Client: The target is V-type ATP synthase subunit D from Bacillota: MAIKVTPTKANLIASKNALVLAEKGYDLLDKKRTVLIKEMMDLNKNAKVLQDEIEEKFEKSYSELVMATISMGALSLKDMGESAPFERDYEIISRSVMGLELPKIKYEKPSARADYSLHQSNAAFDRARINIAEILPVIYELAEIETSVFRLANEIKKTAKRANALDKIQIPKYKHIIREIEDILAEKEREDFFRLKKVKNKKNKKNKENKENKENKENK

The starting minibinder is: SSHGGSSTEQQYRDLAEFIIELLEKQAEGNPEAEEIVEILKKMFKDGDSVDAILIYINKAIKILQ

The predicted pose of the binder on its target:
């Protein structure tokens, strides 16, 4: 449904300016979408690499944990796991892509363990601890990527919705308003031209009649 | 309390504000673009001409290409 706009030259100029702005908005949204899609594609590529790395490292760690379980028994292994030092050495910060905040995990690789000479009772357990410590940063990085892909997908969807509104609704609306005002102003100019021509013709007829009357009076 | 502008003028101002917000987000990390966006924000607040605002929008877009 078209909104009535007063057909003035000022409103024509304003509508043309609105159209230019809407077209620039569409271009900016298209650029944003392209950058976000490329970022998401790069993250998916990295996720594939990390998934393969996790699978490989996990198989290795599982084999070593099974060997520790066999040599120690499950209860002894549980007791050592519960008493073993466990460090958390990561933090979550943010980074920005086209105004979208994405998580970034800063991680320093934990040292698996300074005092394991006091635990010299089971090398398989120590190897399992080291392998798990090597897996943790990869898991953190994959979680970062999964969260980022989710946020990117949502922002891409929002950006596409706004771009569609500009392209399918606002830009055609302004084009229609501009055409409508142009048609109305052109009709007013044609009307004024005919009115001016009619006044000129009436003035010319009056001048001709006055000249003829003056000549008739002089002959009398 | 006041009916300031026409419906068309309000639509222009809404679009311009939206464009400036988009440019501000895209200019993050680019000092040259950030400077242009700050000028744009001031020009918009001061009610500068549409032609002047469009010139600076185009400058920001070119930098961000």
């Amino acid at each position: 449904m078209a909104i009535k706009v007063t057909p003035t030259k000022a409103n024509l100029i304003a509508s043309k300016n609105a159209l230019v702005l809407a077209e620039k908005g569409y271009d900016l949204l298209d650029k944003k979408r392209t950058v976000l899609i490329k970022e998401m594609m790069d993250l998916n590529k990295n996720a594939k690499v990390l998934q393969d790395e996790i699978e490989e490292k996990f198989e290795k760690s599982y084999s070593e944990l099974v060997m520790a379980t066999i040599s120690m028994g499950a209860l002894s292994l549980k007791d050592m796991g519960e008493s073993a030092p466990f460090e958390r050495d990561y933090e979550i910060i943010s980074r920005s892509v086209m105004g979208l905040e994405l998580p970034k995990i800063k991680y320093e690789k934990p040292s698996a363990r300074a005092d394991y000479s006091l635990h010299q009772s089971n090398a398989a357990f120590d190897r399992a601890r080291i392998n798990i410590a090597e897996i943790l940063p990869v898991i953190y990085e994959l979680a970062e990527i999964e969260t980022s892909v989710f946020r990117l997908a949502n922002e891409i969807k929002k950006t596409a919705k706004r771009a569609n509104a500009l392209d399918k609704i606002q830009i055609p609306k302004y084009k229609h308003i501009i055409r409508e005002i142009e048609d109305i102003l052109a009709e007013k100019e044609r009307e004024d031209f005919f009115r001016l021509k009619k006044v000129k013709n009436k003035k010319n007829k009056k001048n001709k009649e006055n000249k003829e009357n003056k000549e008739n009076k002089e002959n009398k | 309390s006041s009916h300031g502008g026409s419906s068309t003028e309000q639509q222009y101002r809404d679009l311009a504000e939206f464009i400036i917000e988009l440019l501000e987000k895209q200019a993050e990390g680019n000092p040259e673009a950030e400077e242009i966006v700050e000028i744009l924000k001031k020009m918009f607040k001061d009610g500068d001409s549409v032609d002047a605002i469009l010139i600076y929008i185009n400058k920001a877009i070119k930098i961000l290409q």

Consultant: All the structures and outcomes here are computational predictions about the interface, not measurements.

Client: If the binder carries T8I, does binding suffer?

Consultant: No, predicted binding improves. In the binder's first helix, Thr8 touches only target Ala14, whereas Ile8 also reaches Val5 and Ser15. Binder Tyr12 gains contact with target Asn17 too. The larger, nonpolar side chain probably fills this patch better. This variant becomes the baseline.

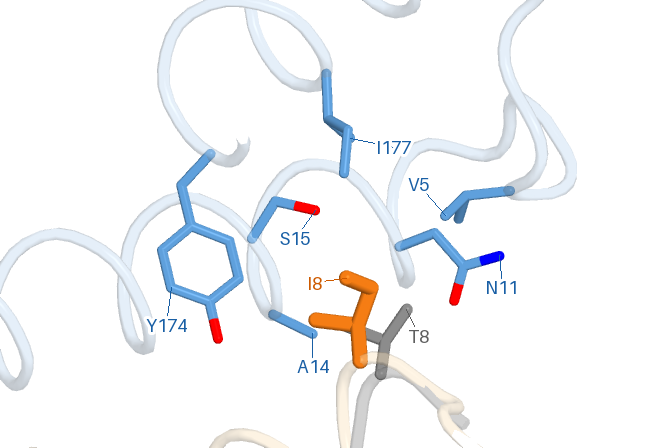
T8I, with the old side chain in gray, the new one in orange and target residues, including Val5, Ala14 and Ser15, in blue. Dashes in these pictures mark polar contacts in a single prediction; the text follows the consensus of the predictions, so the two can differ.

Client: Does the I8R variant lose or gain affinity relative to the baseline?

Consultant: It loses a great deal of predicted affinity. Arg8 keeps target Val5 and reaches Ile177 but leaves Ala14 and Ser15. Binder Tyr12 shifts from target Asn17 and Leu21 to Ala14, Ser15 and Ala18, and binder Gln11 loses its hydrogen bond to target Tyr174. A long, charged side chain seems to unsettle this largely nonpolar patch. Ile8 stays.

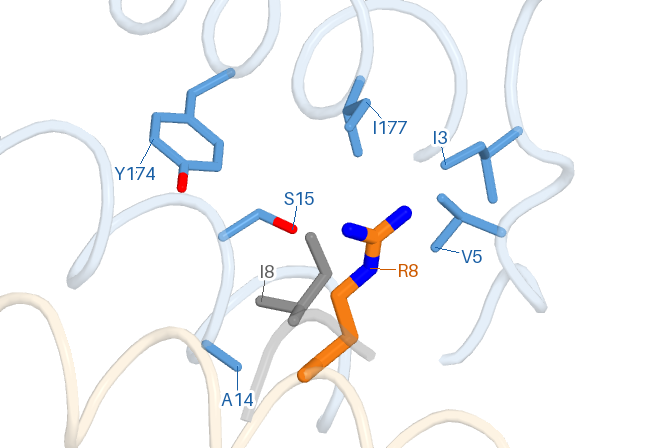
I8R, with target Val5, Ala14, Ser15, Tyr174 and Ile177.

Client: How does I8Y change engagement with the target?

Consultant: It weakens the modelled engagement. Tyr8 retains target Val5 and Ala14 but loses Ser15. Binder Tyr12 also parts from target Asn17, and binder Leu15 from target Tyr174. The rigid ring may be too bulky here, and the baseline keeps Ile8.

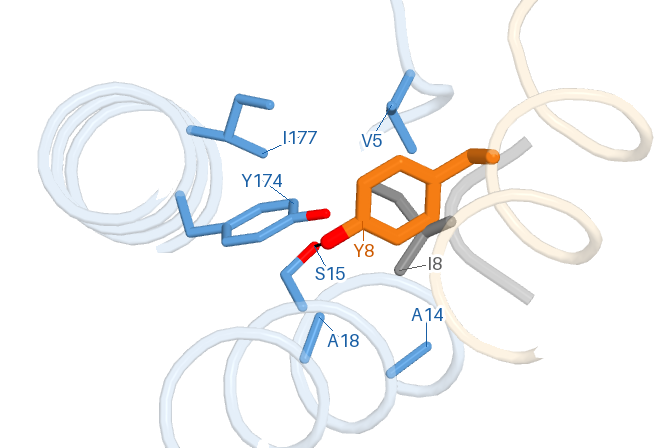
I8Y, with target Val5, Ala14, Ser15 and Tyr174.

Client: What does I19E do to the strength of the complex?

Consultant: It is predicted to weaken it. Ile19, in the first helix, rests against target Leu21 and Gly25. With Glu19, the binder sits in a different orientation and forms a salt bridge to target Arg33. The original nonpolar site probably accommodates a charge poorly. Ile19 is retained.

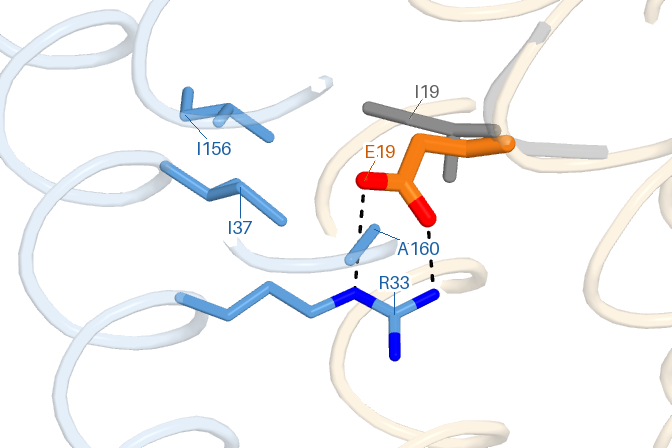
I19E, with the old binder overlaid on the new pose, beside target Arg33, Ile37, Ile156 and Ala160.

Client: Does K25E undermine what the baseline already does well?

Consultant: No, it builds on it, with a large predicted gain. Lys25, late in the first helix, only grazes target Gly99. Glu25 settles against Gly99 and forms a salt bridge with target Lys32. Replacing a positive charge near that lysine with a compatible partner is the likely benefit. Glu25 joins Ile8 in the baseline.

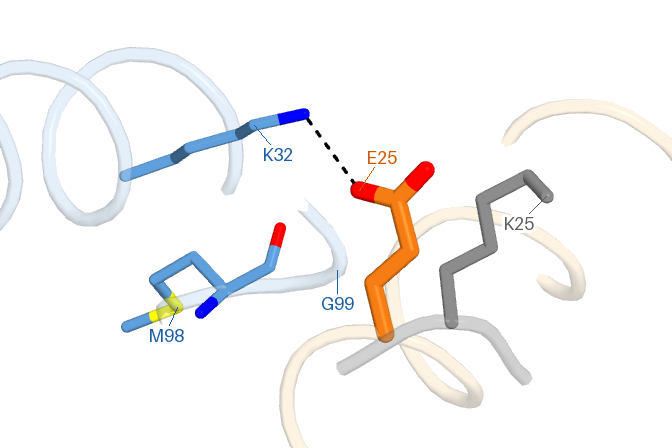
K25E, with target Lys32, Met98 and Gly99.

Client: True or false: compared with the baseline, Y12E changes binding very little.

Consultant: False; computed binding improves. Tyr12, in the first helix, lies against target Asn17 and Leu21. Glu12 touches Ala14 and Asn17 and hydrogen-bonds to the latter. Binder Asp51 also gains a hydrogen bond to Asn17, and binder Ile8 reaches target Asn11. Removing the bulky ring may let this region fit more comfortably. Glu12 is carried forward.

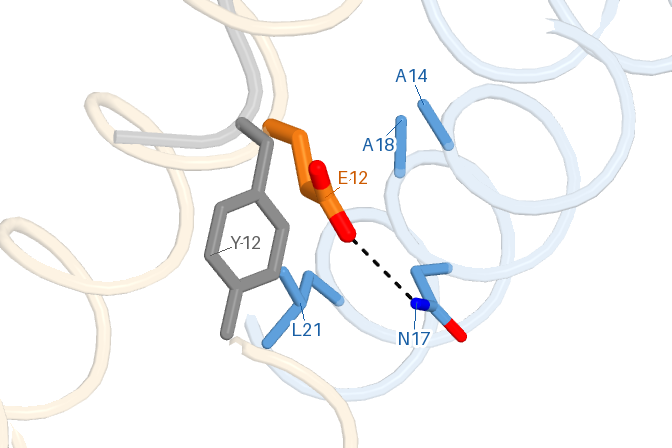
Y12E, with target Ala14, Asn17, Ala18 and Leu21.

Client: Would binding suffer with E28S?

Consultant: No, it is expected to hold steady. Glu28, in a binder loop, hydrogen-bonds to target Ser96, while Ser28 makes no lasting contact. That bond apparently adds little. The baseline is unchanged.

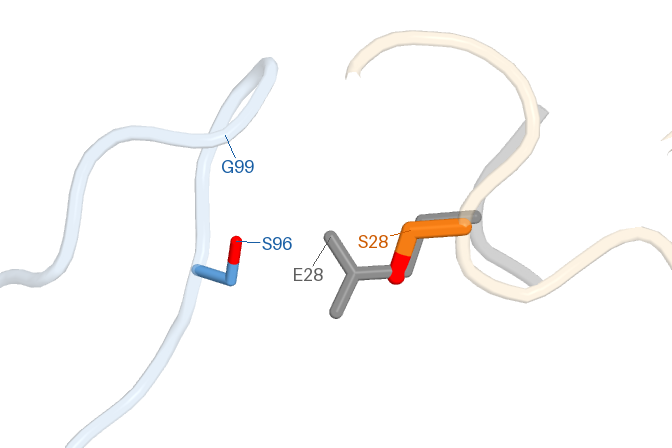
E28S, with target Ser96 and Gly99.

Client: Does E12A gain or lose affinity against the baseline?

Consultant: Neither, in the predictions. Ala12 gives up target Ala14 and Asn17 and touches Ala18. Binder Ile8 loses target Asn11 and Tyr174, while binder Ile19 trades target Leu28 for Lys24 and Gly25. Since alanine does about as well, the earlier gain probably owes more to losing tyrosine than to glutamate's hydrogen bond. Glu12 stays.

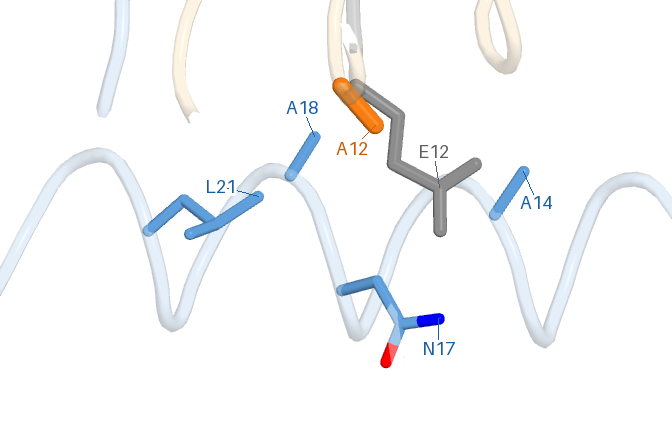
E12A, with target Ala14, Asn17, Ala18 and Leu21.

Client: How does F18L affect the binder's engagement?

Consultant: Predicted engagement is essentially unchanged. Phe18, in the first helix, leans on target Leu29 and Arg162, whereas Leu18 only brushes Arg162 and Leu166. The ring seems dispensable, but with no improvement, Phe18 remains.

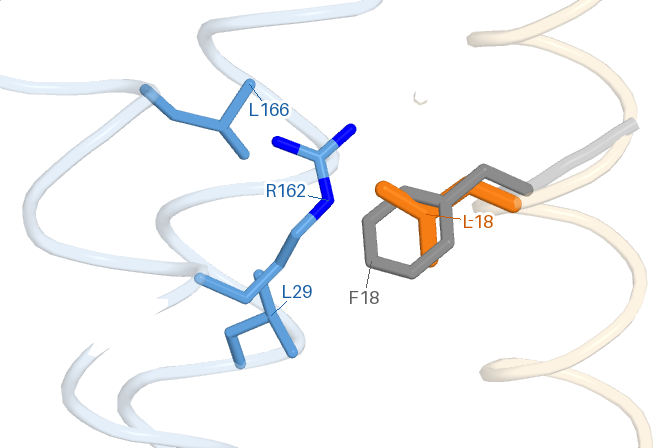
F18L, with target Leu29, Arg162 and Leu166.

Client: What does L22E do to the complex's strength?

Consultant: Nothing notable, as modelled. Leu22, in the first helix, contacts target Leu28 and Leu29. Glu22 keeps Leu29 and forms a salt bridge with Lys32, while binder Glu25 ends up near the like charge of target Glu155. The gains and costs may cancel. The mutation is not kept.

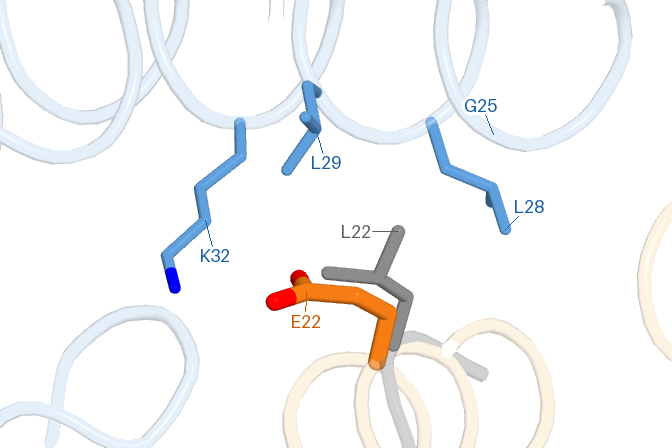
L22E, with target Gly25, Leu28, Leu29 and Lys32.

Client: Does E28F undermine the baseline's hold on the target?

Consultant: No, it keeps pace in the predictions. The loop's hydrogen bond to target Ser96 disappears, and Phe28 finds no stable partner. With small and large replacements both tolerated, this position looks peripheral. Glu28 stays.

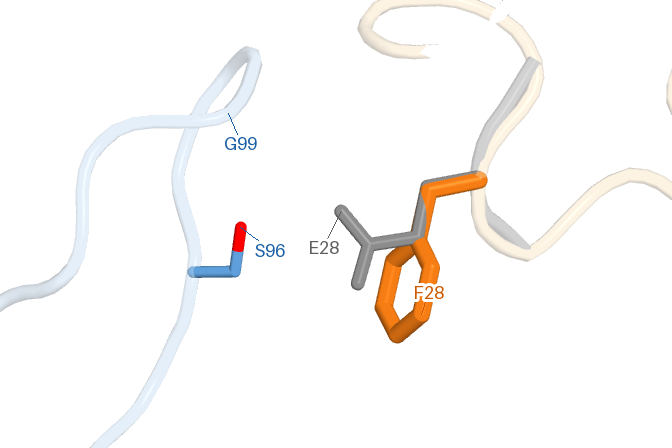
E28F, with target Ser96 and Gly99.

Client: True or false: E25Q makes little difference to binding.

Consultant: True, as computed. Gln25 replaces the salt bridge to target Lys32 with a hydrogen bond, keeps Gly99 and adds Met98. A negative charge therefore seems unnecessary: the large gain from K25E may reflect removing the binder's lysine and offering Lys32 a polar partner. Glu25 remains.

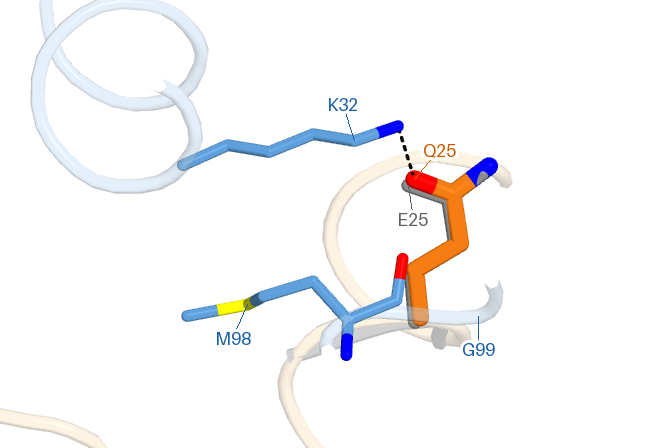
E25Q, with target Lys32, Met98 and Gly99.

Client: If L64E is introduced, does binding suffer?

Consultant: No, predicted binding holds level. Position 64, at the end of the binder's third helix, hydrogen-bonds to target Lys31 through the backbone with either residue, which probably explains why the side chain matters little. Leu64 is retained.

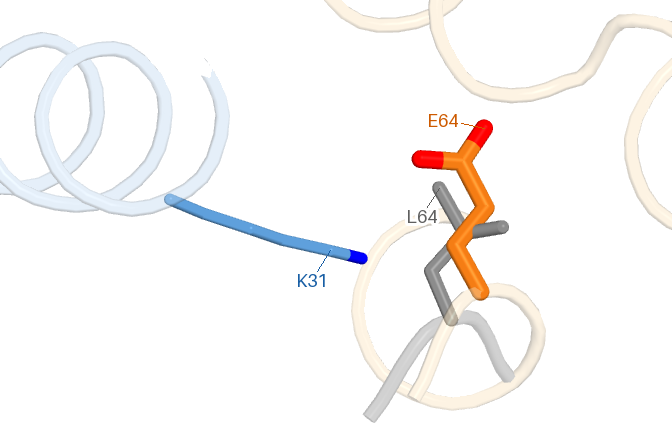
L64E, with target Lys31.

Client: Is affinity lost or gained with I8M?

Consultant: Expected affinity is about the same. Like Ile8, Met8 touches target Ala14, Ser15 and Tyr174, but it exchanges Val5 and Asn11 for Ile177. A flexible, nonpolar chain seems to fit where arginine and tyrosine struggle. Ile8 stays.

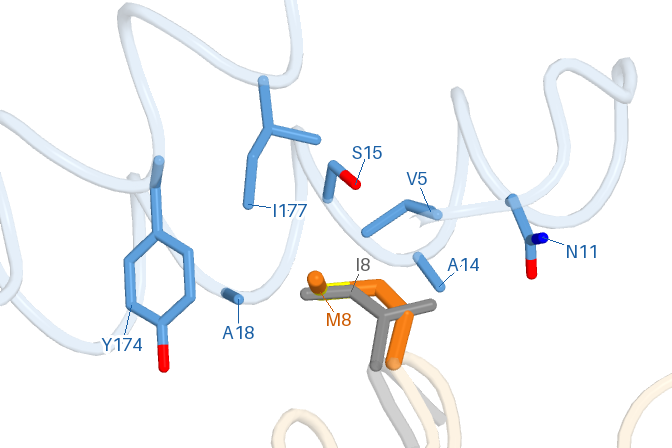
I8M, with target Val5, Asn11, Ala14, Ser15, Tyr174 and Ile177.

Client: How does F18D alter engagement with the target?

Consultant: It leaves modelled engagement much as it is. Asp18 loses the ring's contacts with target Leu29 and Arg162 and makes no persistent new ones, and binder Leu15 loses target Ala22. The contacts don't explain why this costs so little, though it agrees with F18L. The baseline keeps Phe18.

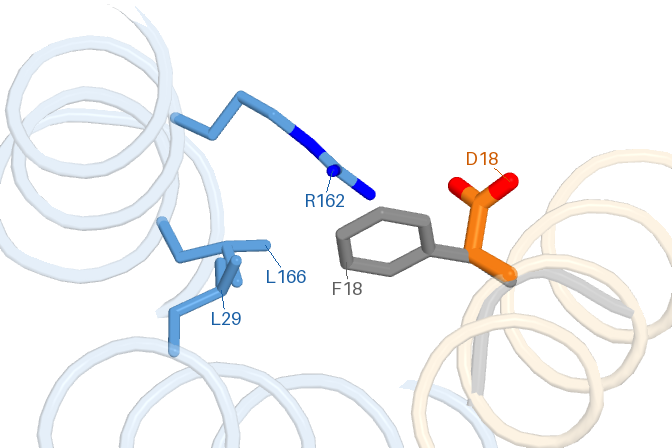
F18D, with target Leu29, Arg162 and Leu166.

Client: What effect does V50F have on the strength of the complex?

Consultant: No notable effect is predicted. Val50, in the third helix, touches target Asn17, and Phe50 extends to Val20 and Leu21 as well. However, binder Ile8 loses target Asn11 and Tyr174, and binder Glu12 loses target Ala14, perhaps offsetting the added contact. Val50 remains.

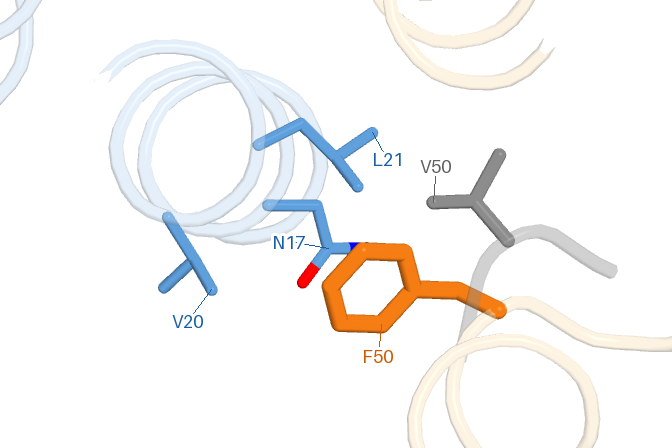
V50F, with target Asn17, Val20 and Leu21.

Client: Does D51L undercut what the baseline does well?

Consultant: No, its computed binding keeps pace. Asp51, in the third helix, hydrogen-bonds to target Asn17, whereas Leu51 simply rests against it. Binder Leu54 loses Asn17 and binder Ile8 loses target Asn11, so these interactions appear to be minor. Asp51 stays.

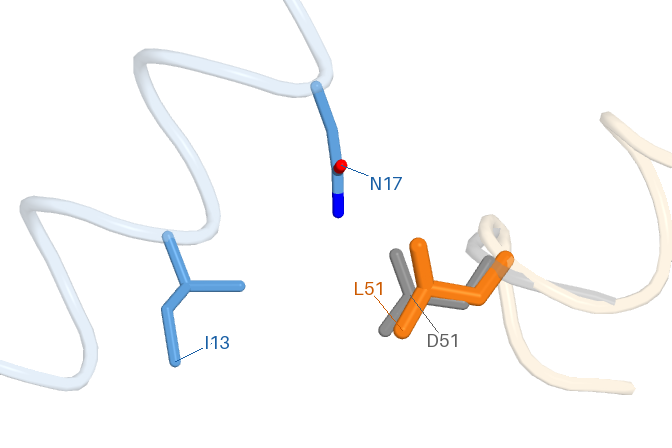
D51L, with target Ile13 and Asn17.

Client: Which design ranks best overall?

Consultant: The one carrying T8I, Y12E and K25E. It is predicted to bind far better than the start, and its interface is modelled with confidence.

Its sequence is: SSHGGSSIEQQERDLAEFIIELLEEQAEGNPEAEEIVEILKKMFKDGDSVDAILIYINKAIKILQ

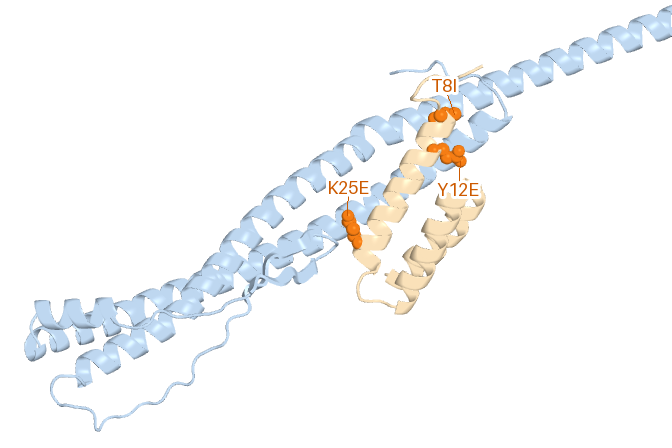
The whole final complex, with the target in pale blue, the binder in pale orange and the side chains that differ from the start as orange spheres.

Client: What does this target want from a binder?

Consultant: The predictions favor a first helix with a nonpolar face. Position 8 suits isoleucine or methionine, against target Ala14, Ser15 and Tyr174, and position 19 suits isoleucine, against target Leu21 and Leu28. Binder Leu15 and Leu23 extend that face, while binder Gln11, Gln26 and Asn58 supply hydrogen bonds and Leu54 and Ile61 meet target Lys24, though no variant tests these positions.

They also favor glutamate or glutamine at binder position 25, facing target Lys32, and glutamate or alanine at 12. Binder positions 18, 22, 28, 50, 51 and 64 tolerate the single mutations tried, so a visible contact is not necessarily an important one. The choices the predictions disfavor are arginine at 8 and lysine at 25 above all, followed by threonine or tyrosine at 8, tyrosine at 12 and glutamate at 19.